# Fitting a minibinder to an acyl carrier protein

A serine sat at the start of a helix, flanked by a glutamate and an isoleucine, with a stretch of greasy surface nearby. That was the landmark of our site on the acyl carrier protein from Silvibacterium, and facing it was a 94-residue minibinder.

The target: MKDERNDTSEAEVMTYVKQQLGAVIGDPELLSTEITMDTTFNRDLELESIEFVALASRLRSKFGDRVNFVEFLATKNVDEVVSLTVGDVVRYVEICLRDEAMQEGAA

The starting binder: DEFAFWSEKGALNILKYIIREIREYLERLEYAKENGESEEALEKFERKIERAIALFAEIFESLEEDAGDYYEEVRDVKRELLKLKKKFEELKKQ

The predicted pose of the binder on its target:
């Protein structure tokens, strides 16, 4: 069973990412459309580089410096970045938040 | 400077992605011109190219001073950007 510390769940992160995508693209219709964990930023959303950078900045502002999207991308080549999905970002954020909680538990 | 905590490798990878993005938009702009698409369609790709070039410049300025071991790759992506800017200016004259 999840405890209350796991309320920053996949669903909550996904909701925030989807909301911020609508804001950075400037298309309110996007919020009512089919964005899923498998949606690609490049192919499906045709996200511009500047919109991608804006999203990364918003994620850092919301979840803290521990969420460093640019450092996440540093482990990838260009083809992997082109194939990046919304789910990849959501899972990265979840991992960052979970790792911080474990580190806080250590004395 | 909001790029201050970007790693050199992360910034370089984003610059390479922007190069790919500009190249793709130039191809789409060239195709649109050849097929007589509307001025609105042409302006759309021109704006995307302009925004991408501006972002490249901001990241590059931040990275150039602290490139470290990536100095040669940073210089190479700058040279590629200059080629793409030249092609963009040529297409705008058509």
């Amino acid at each position: 069973m999840k405890d209350e510390r796991n309320d920053t769940s996949e669903a909550e992160v996904m909701t925030y990412v989807k909301q911020q995508l609508g804001a950075v693209i400037g298309d309110p219709e996007l919020l009512s459309t089919e964005i899923t964990m498998d949606t690609t930023f490049n192919r499906d959303l045709e996200l511009e580089s500047i919109e991608f950078v804006a999203l990364a900045s918003r994620l850092r502002s919301k979840f803290g410096d521990r969420v460093n999207f640019v450092e996440f991308l540093a482990t990838k080549n260009v083809d992997e970045v082109v194939s990046l999905t919304v789910g990849d970002v959501v899972r990265y954020v979840e991992i960052c938040l979970r790792d911080e909680a474990m580190q806080e538990g250590a004395a | 400077d909001e790029f201050a905590f970007w790693s050199e490798k992360g910034a370089l990878n984003i610059l390479k992605y922007i190069i790919r993005e500009i190249r793709e938009y130039l191809e789409r702009l060239e195709y649109a011109k050849e097929n007589g698409e509307s001025e609105e369609a042409l302006e759309k790709f021109e704006r995307k190219i302009e925004r991408a070039i501006a972002l490249f410049a901001e990241i590059f300025e931040s990275l150039e001073e602290d490139a470290g071991d990536y100095y040669e790759e940073v210089r190479d992506v700058k040279r590629e950007l200059l080629k793409l800017k030249k092609k963009f200016e040529e297409l705008k004259k058509q």

All structures and outcomes here were computed, so experiments might tell a different story. At each step, a script changed the best design so far, and every change was to the binder.

## 1. Y17->F, R28->K, R51->M

We began with Y17, which lay against the target's S49, V81 and V82, while R28 and R51 formed salt bridges to its E46 and E48. With Y17->F, R28->K and R51->M, the binder was predicted to be a far weaker hit than the starting design. No reliable pose emerged, and the blame could not be divided.

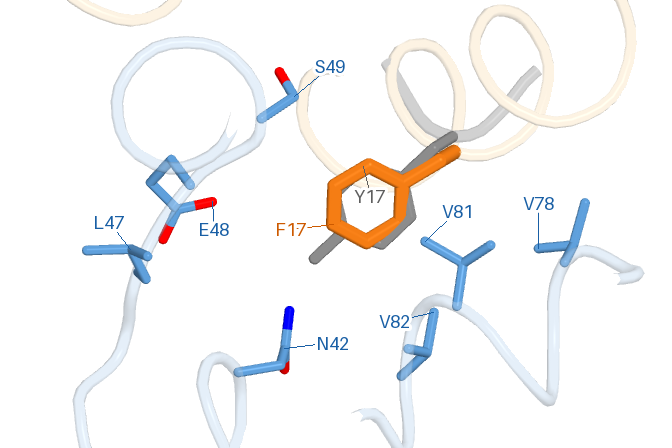
Y17->F near the target's S49, V81 and V82, with the old side chain gray, the new one orange and target residues blue. The close-ups each come from a single predicted structure, whose polar contacts are dashed; a bond that most other predictions lack is treated as absent in the text.

## 2. G10->R, Y17->F, K48->Y

Y17->F returned with G10->R and K48->Y. G10 had grazed the target's V70 and A74, and K48 had paired with its E48. Predicted affinity fell sharply, and the model could not place the binder. Arginine may have been too bulky for a glycine's space, though nothing isolated that effect.

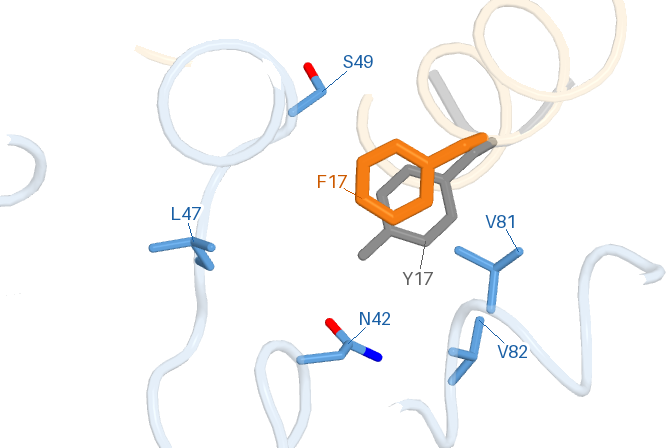
Y17->F laid onto the earlier pose, beside the target's S49, V81 and V82.

## 3. L55->N

L55, on the binder's second helix, rested on the target's S49 and I50. With L55->N in place, the modelled target was engaged far worse, with no trustworthy pose. This single change suggested that the position needed a nonpolar side chain, since an amide gives up water and gains little against isoleucine.

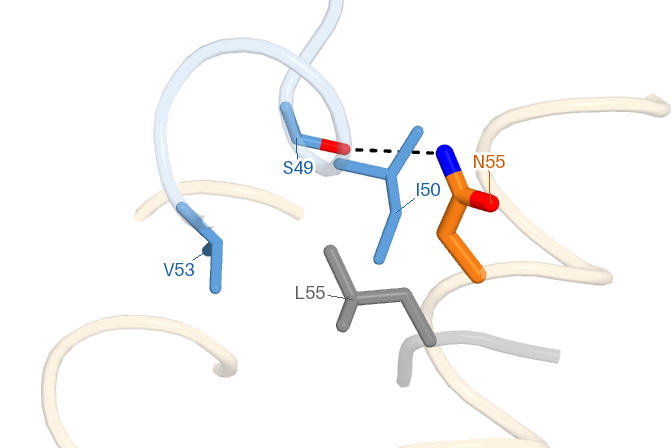
L55->N beside the target's S49, I50 and V53.

## 4. Y17->A, E21->Y, R51->E

Next came Y17->A, E21->Y and R51->E. Like Y17, E21 touched the target's S49, hydrogen-bonding to its side chain and backbone, while R51 paired with its E48. Once these were made, the binder was expected to grip far more loosely, and its position was uncertain. Lost packing, disrupted hydrogen bonds and a new acid facing an acid could all have contributed.

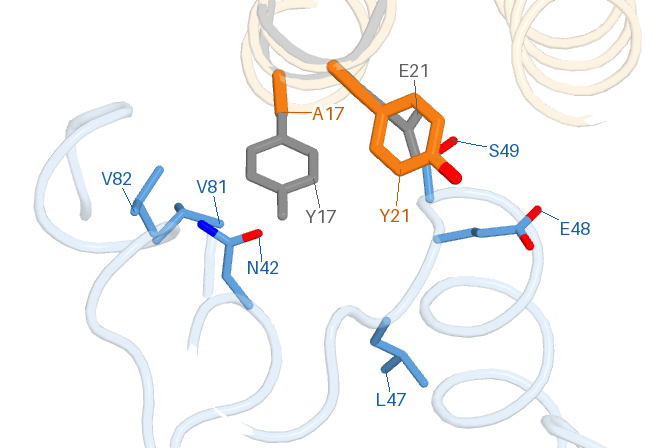
Y17->A and E21->Y laid onto the earlier pose, near the target's E48, S49 and V81.

## 5. Y17->V, I18->P, R28->K

Here Y17->V and I18->P replaced neighbours that both leaned on the target's S49, and R28->K altered the partner of its E46. The combination was predicted to be highly detrimental to binding, and gave no dependable complex. Proline was a natural suspect, because it interrupts a helix's backbone hydrogen bonds.

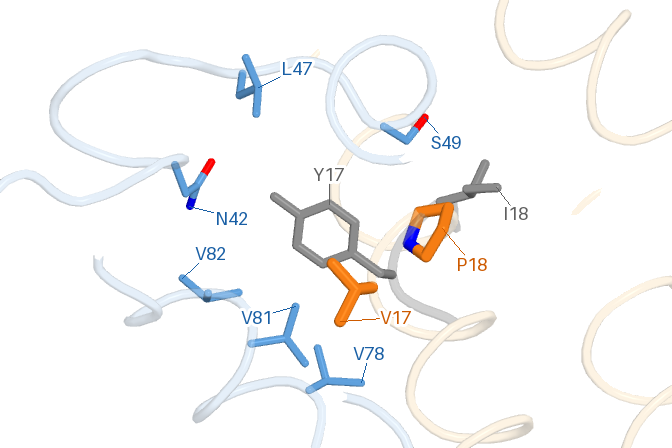
Y17->V and I18->P laid onto the earlier pose, near the target's S49, V81 and V82.

## 6. F3->S, F5->W, Y17->W

In the binder's opening loop, F3 brushed the target's V53 and F5 lay on its R60, while Y17 still covered its S49, V81 and V82. The binder with F3->S, F5->W and Y17->W was a weaker predicted hit.

S3 made no lasting contact, but W5 spread over the target's A56, S57, R60 and V70, and W17 added its E48 and F52. The binder's R51 lost its salt bridge. More contact evidently did not guarantee a better design.

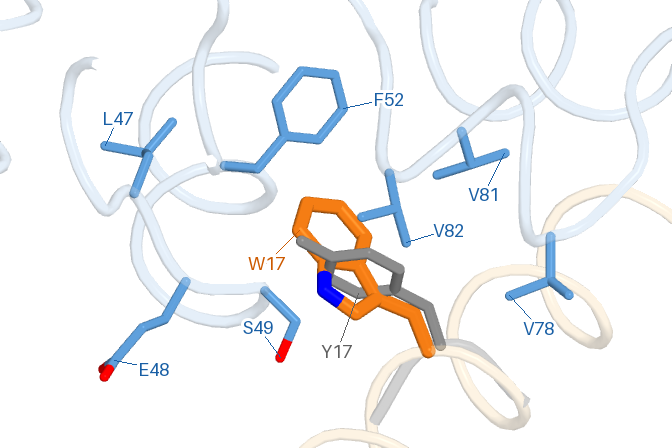
Y17->W among the target's E48, S49, F52, V81 and V82.

## 7. F5->W

F5->W was then tried alone, replacing the ring that lay on the target's R60. Predicted affinity rose, and this became the best design so far. W5 kept the target's R60 and reached its N68 and V70, probably because the larger ring could span them. That pointed to the other changes as the trouble in step 6.

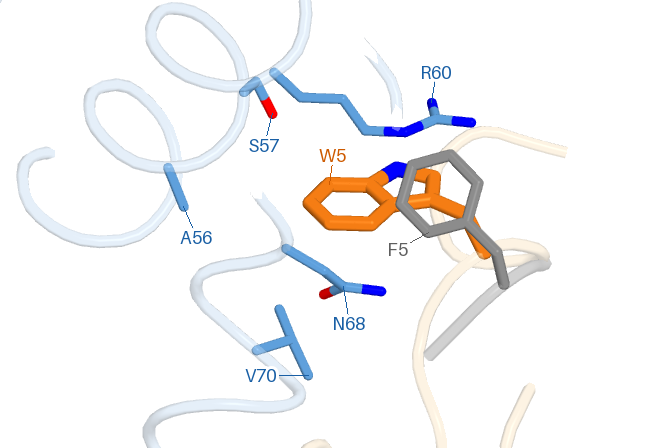
F5->W beside the target's R60, N68 and V70.

## 8. F3->Y

F3->Y added a hydroxyl to a ring that only skimmed the target's V53. With it in place, the target was predicted to be engaged less well. Y3 still only skimmed V53. Elsewhere, the binder's S7 gained a backbone hydrogen bond to the target's E71, and Y17 lost a bond to its N42. These contacts offered no clear explanation.

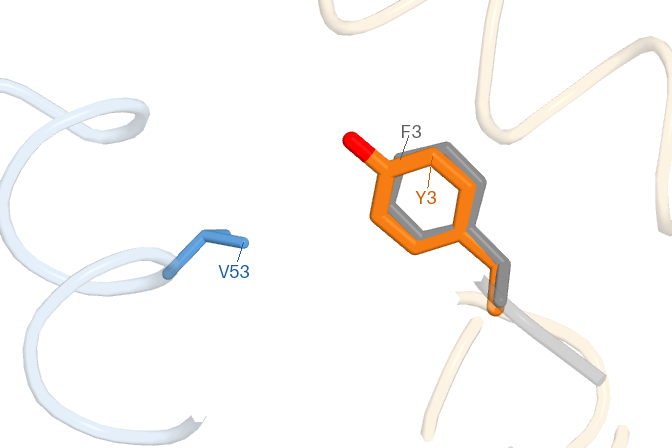
F3->Y beside the target's V53.

## 9. Y17->L

In the best design so far, Y17 hydrogen-bonded to the target's N42 and packed against its S49, V81 and V82. Once Y17->L was made, the modelled grip loosened. L17 retained only S49, and the binder's I14 lost the target's L73. With these neighbours, leucine apparently could not fill the space the tyrosine had left.

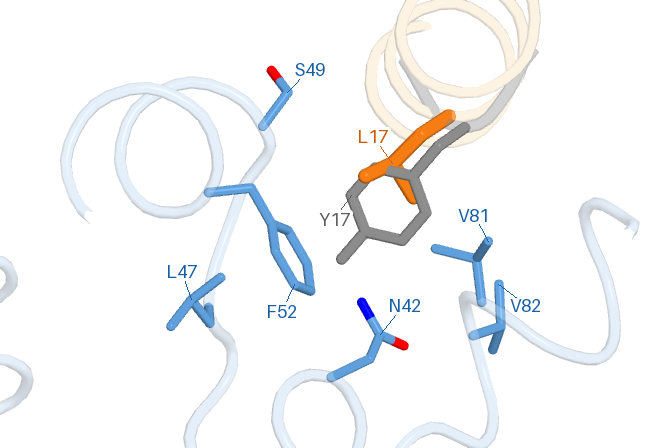
Y17->L near the target's N42, S49, V81 and V82.

## 10. W5->K, I18->T, L55->N

W5->K replaced the ring over the target's R60, N68 and V70, while I18->T and L55->N replaced side chains against its S49. Together they were computed to be severely detrimental to binding, leaving no credible pose. All three made nonpolar positions more polar, and L55->N had been damaging by itself.

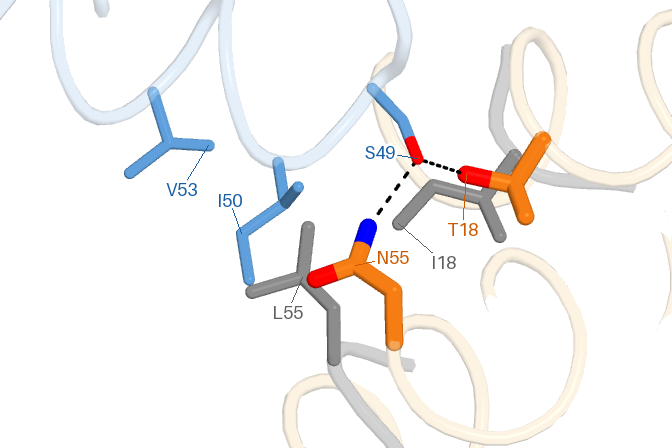
L55->N and I18->T near the target's S49, I50 and V53.

## 11. E21->D

E21->D shortened, by one carbon, a side chain that packed on the target's E48 and S49 and hydrogen-bonded to the latter. This binder was a much weaker predicted hit. D21 kept the hydrogen bonds but lost the packing, and the binder's R51 lost its bridge to the target's E48. Since the charge was unchanged, reach seemed to matter.

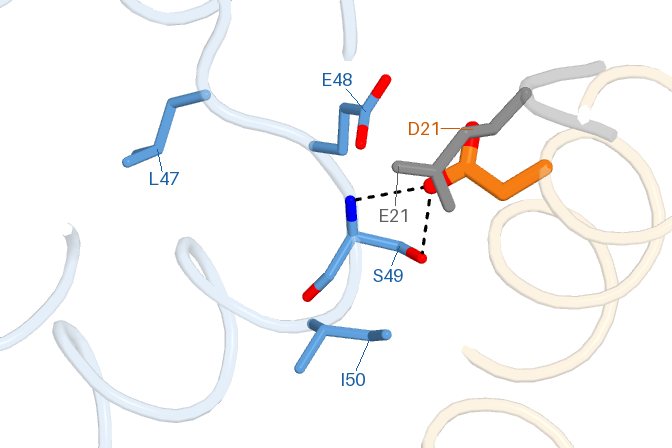
E21->D beside the target's L47, E48, S49 and I50.

## 12. K16->A, I18->D, R51->Q

K16, I18 and R51 met the target's V78, S49 and E48, respectively. For the variant with K16->A, I18->D and R51->Q, predicted affinity fell steeply. The binder adopted a different pose, with A16 making no steady contact, D18 at the target's S49 and I50, and Q51 bonded to the backbone of its A23 and V24. Adding an acid and removing two positive charges may have suited this acidic site poorly.

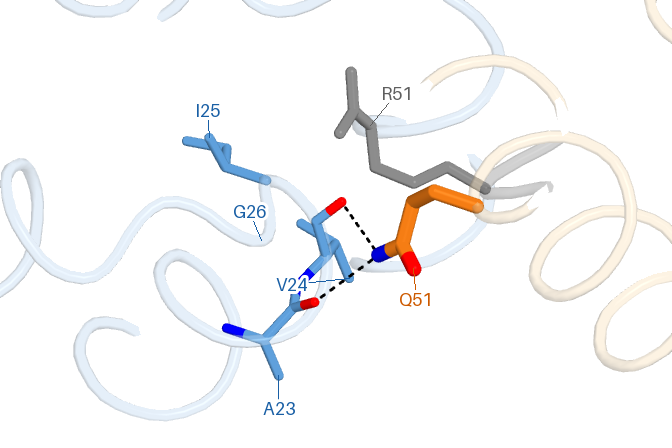
R51->Q near the target's A23 and V24, with the old binder laid onto the new pose.

## 13. R20->Y, E21->Q, L55->F

R20 bridged to the target's D79 and touched its V82, E21 bonded to its S49, and L55 covered its S49 and I50. With R20->Y, E21->Q and L55->F in place, the modelled target was engaged better, and all three were carried forward.

Y20 traded the salt bridge for packing on the target's V78, alongside V82. Q21 bonded to the target's N42 and S49 and the backbone of its L47 and S49, and F55 extended to its V53. Glutamine offered glutamate's length, no charge and a hydrogen-bond donor, while the rings suited valines. Any of these could have helped.

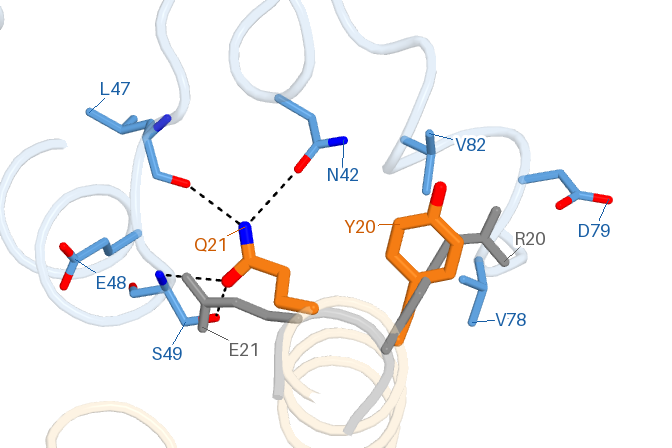
E21->Q and R20->Y near the target's N42, L47, S49, V78 and V82.

## 14. K16->L, Y25->R, K48->R

K16 now just grazed the target's V78, Y25 brushed its L47 and E48, and K48 paired with its E48. Once K16->L, Y25->R and K48->R were made, the expected grip was looser. L16 settled on V78, R25 stayed peripheral, and R48 kept the bridge while bonding to the backbone of the target's E46. The binder's N13 lost a bond to the target's A74, but the contacts did not clearly account for the decline.

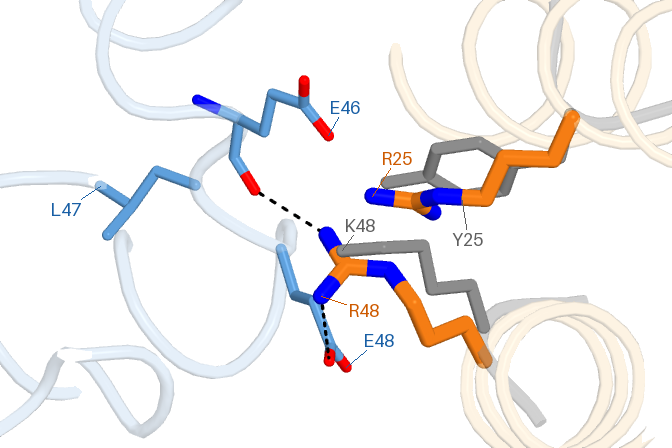
K48->R and Y25->R beside the target's E46, L47 and E48.

## 15. K16->E, R51->K, F55->K

K16->E reversed a charge near the target's V78, R51->K altered a partner of its E48, and F55->K replaced the ring on its S49, I50 and V53. The set was predicted to be strongly detrimental to binding. E16 touched V78 and K51 kept the bridge, but K55 held only I50. A charge on that greasy patch was a plausible cause, echoing step 3.

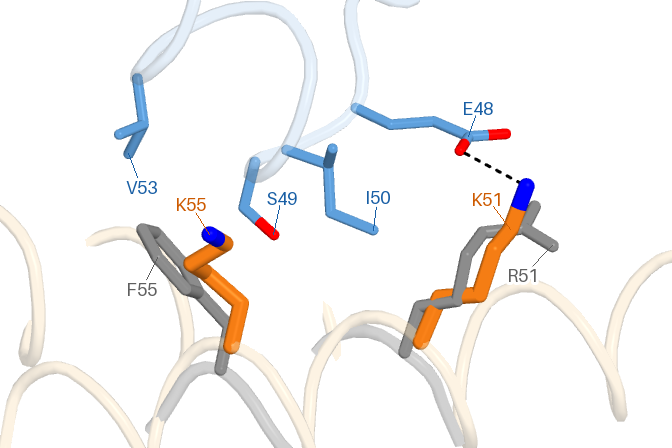
F55->K and R51->K near the target's E48, S49, I50 and V53.

## 16. E24->D, R28->Y, F55->D

E24 and R28 lightly touched the target's N42 and E46, while F55 covered its S49, I50 and V53. The binder with E24->D, R28->Y and F55->D was a far weaker predicted hit, without a convincing pose. I suspected the aspartate at 55, given the other polar residues tried there.

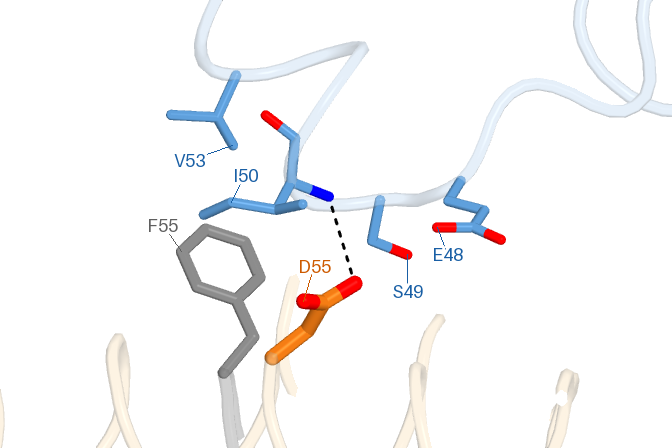
F55->D near the target's E48, S49, I50 and V53.

## 17. W6->I, N13->I, Y17->L

W6 lay on the target's V53 and V70, N13 bonded to the backbone of its L73, A74 and K76, and Y17 met its N42, V81 and V82. For the variant with W6->I, N13->I and Y17->L, predicted affinity rose, making it the best design so far.

I13 nestled among the target's L73, A74, N77, V78 and V81, and L17 touched its S49, F52 and V81. I6 kept only V70, while the binder's W5 spread onto the target's V53, A56 and S57. Y17->L had hurt in step 9, so context mattered: perhaps I13 now supplied the packing that leucine alone could not.

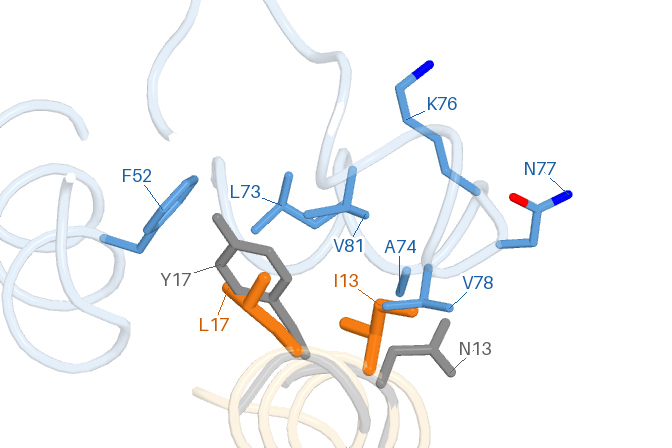
N13->I and Y17->L among the target's F52, L73, A74, V78 and V81.

## 18. W5->N, I13->V, Q21->T

W5->N replaced the ring stretching from the target's V53 to V70, I13->V trimmed the side chain between its L73 and V81, and Q21->T shortened the link to its N42, L47 and S49. With these in place, the target was predicted to be engaged far worse, and no pose was secure. Shrinking all three probably left too little support.

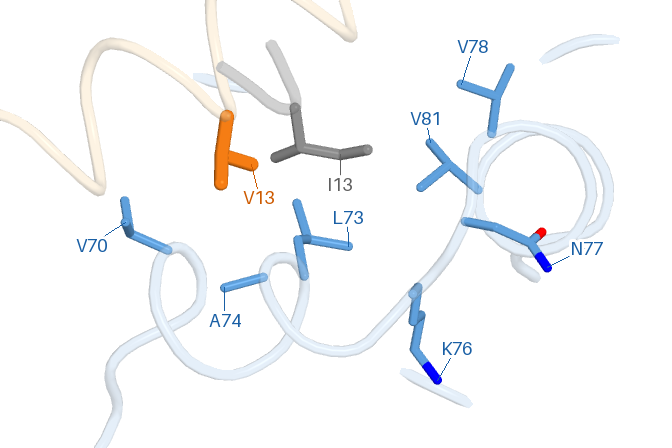
I13->V near the target's L73, A74, V78 and V81.

## What this target wanted

The best design overall came from step 17. It was predicted to bind far better than the start, with a confidently modelled interface.

Its sequence: DEFAWISEKGALIILKLIIYQIREYLERLEYAKENGESEEALEKFERKIERAIAFFAEIFESLEEDAGDYYEEVRDVKRELLKLKKKFEELKKQ

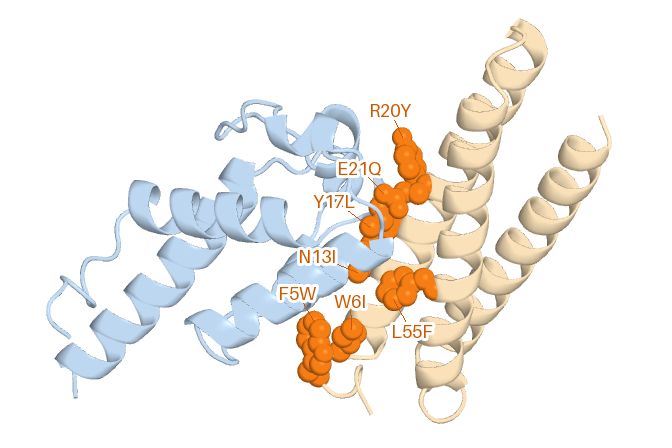
The final complex, with the target pale blue, the binder pale orange and side chains that differ from the start as orange spheres.

The predictions favored broad nonpolar coverage. Binder position 5 did best with tryptophan, spanning the target's V53, R60 and V70. Position 55 needed a hydrophobic side chain, leucine or phenylalanine, over the target's S49 and I50. The binder's I13, L17 and Y20 together covered the target's F52, L73, V78, V81 and V82, although leucine at 17 was favored only in combination.

Around the target's serine, the predictions favored a long hydrogen-bonding side chain at binder position 21, ultimately glutamine, beside a nonpolar I18. The binder's R28, K48 and R51 supplied positive partners for the target's E46 and E48, though none was tested alone.

The things to avoid, in these models, were polar or charged residues at 55, a shortened side chain at 21, and probably proline within the first helix or new acids facing the target's own.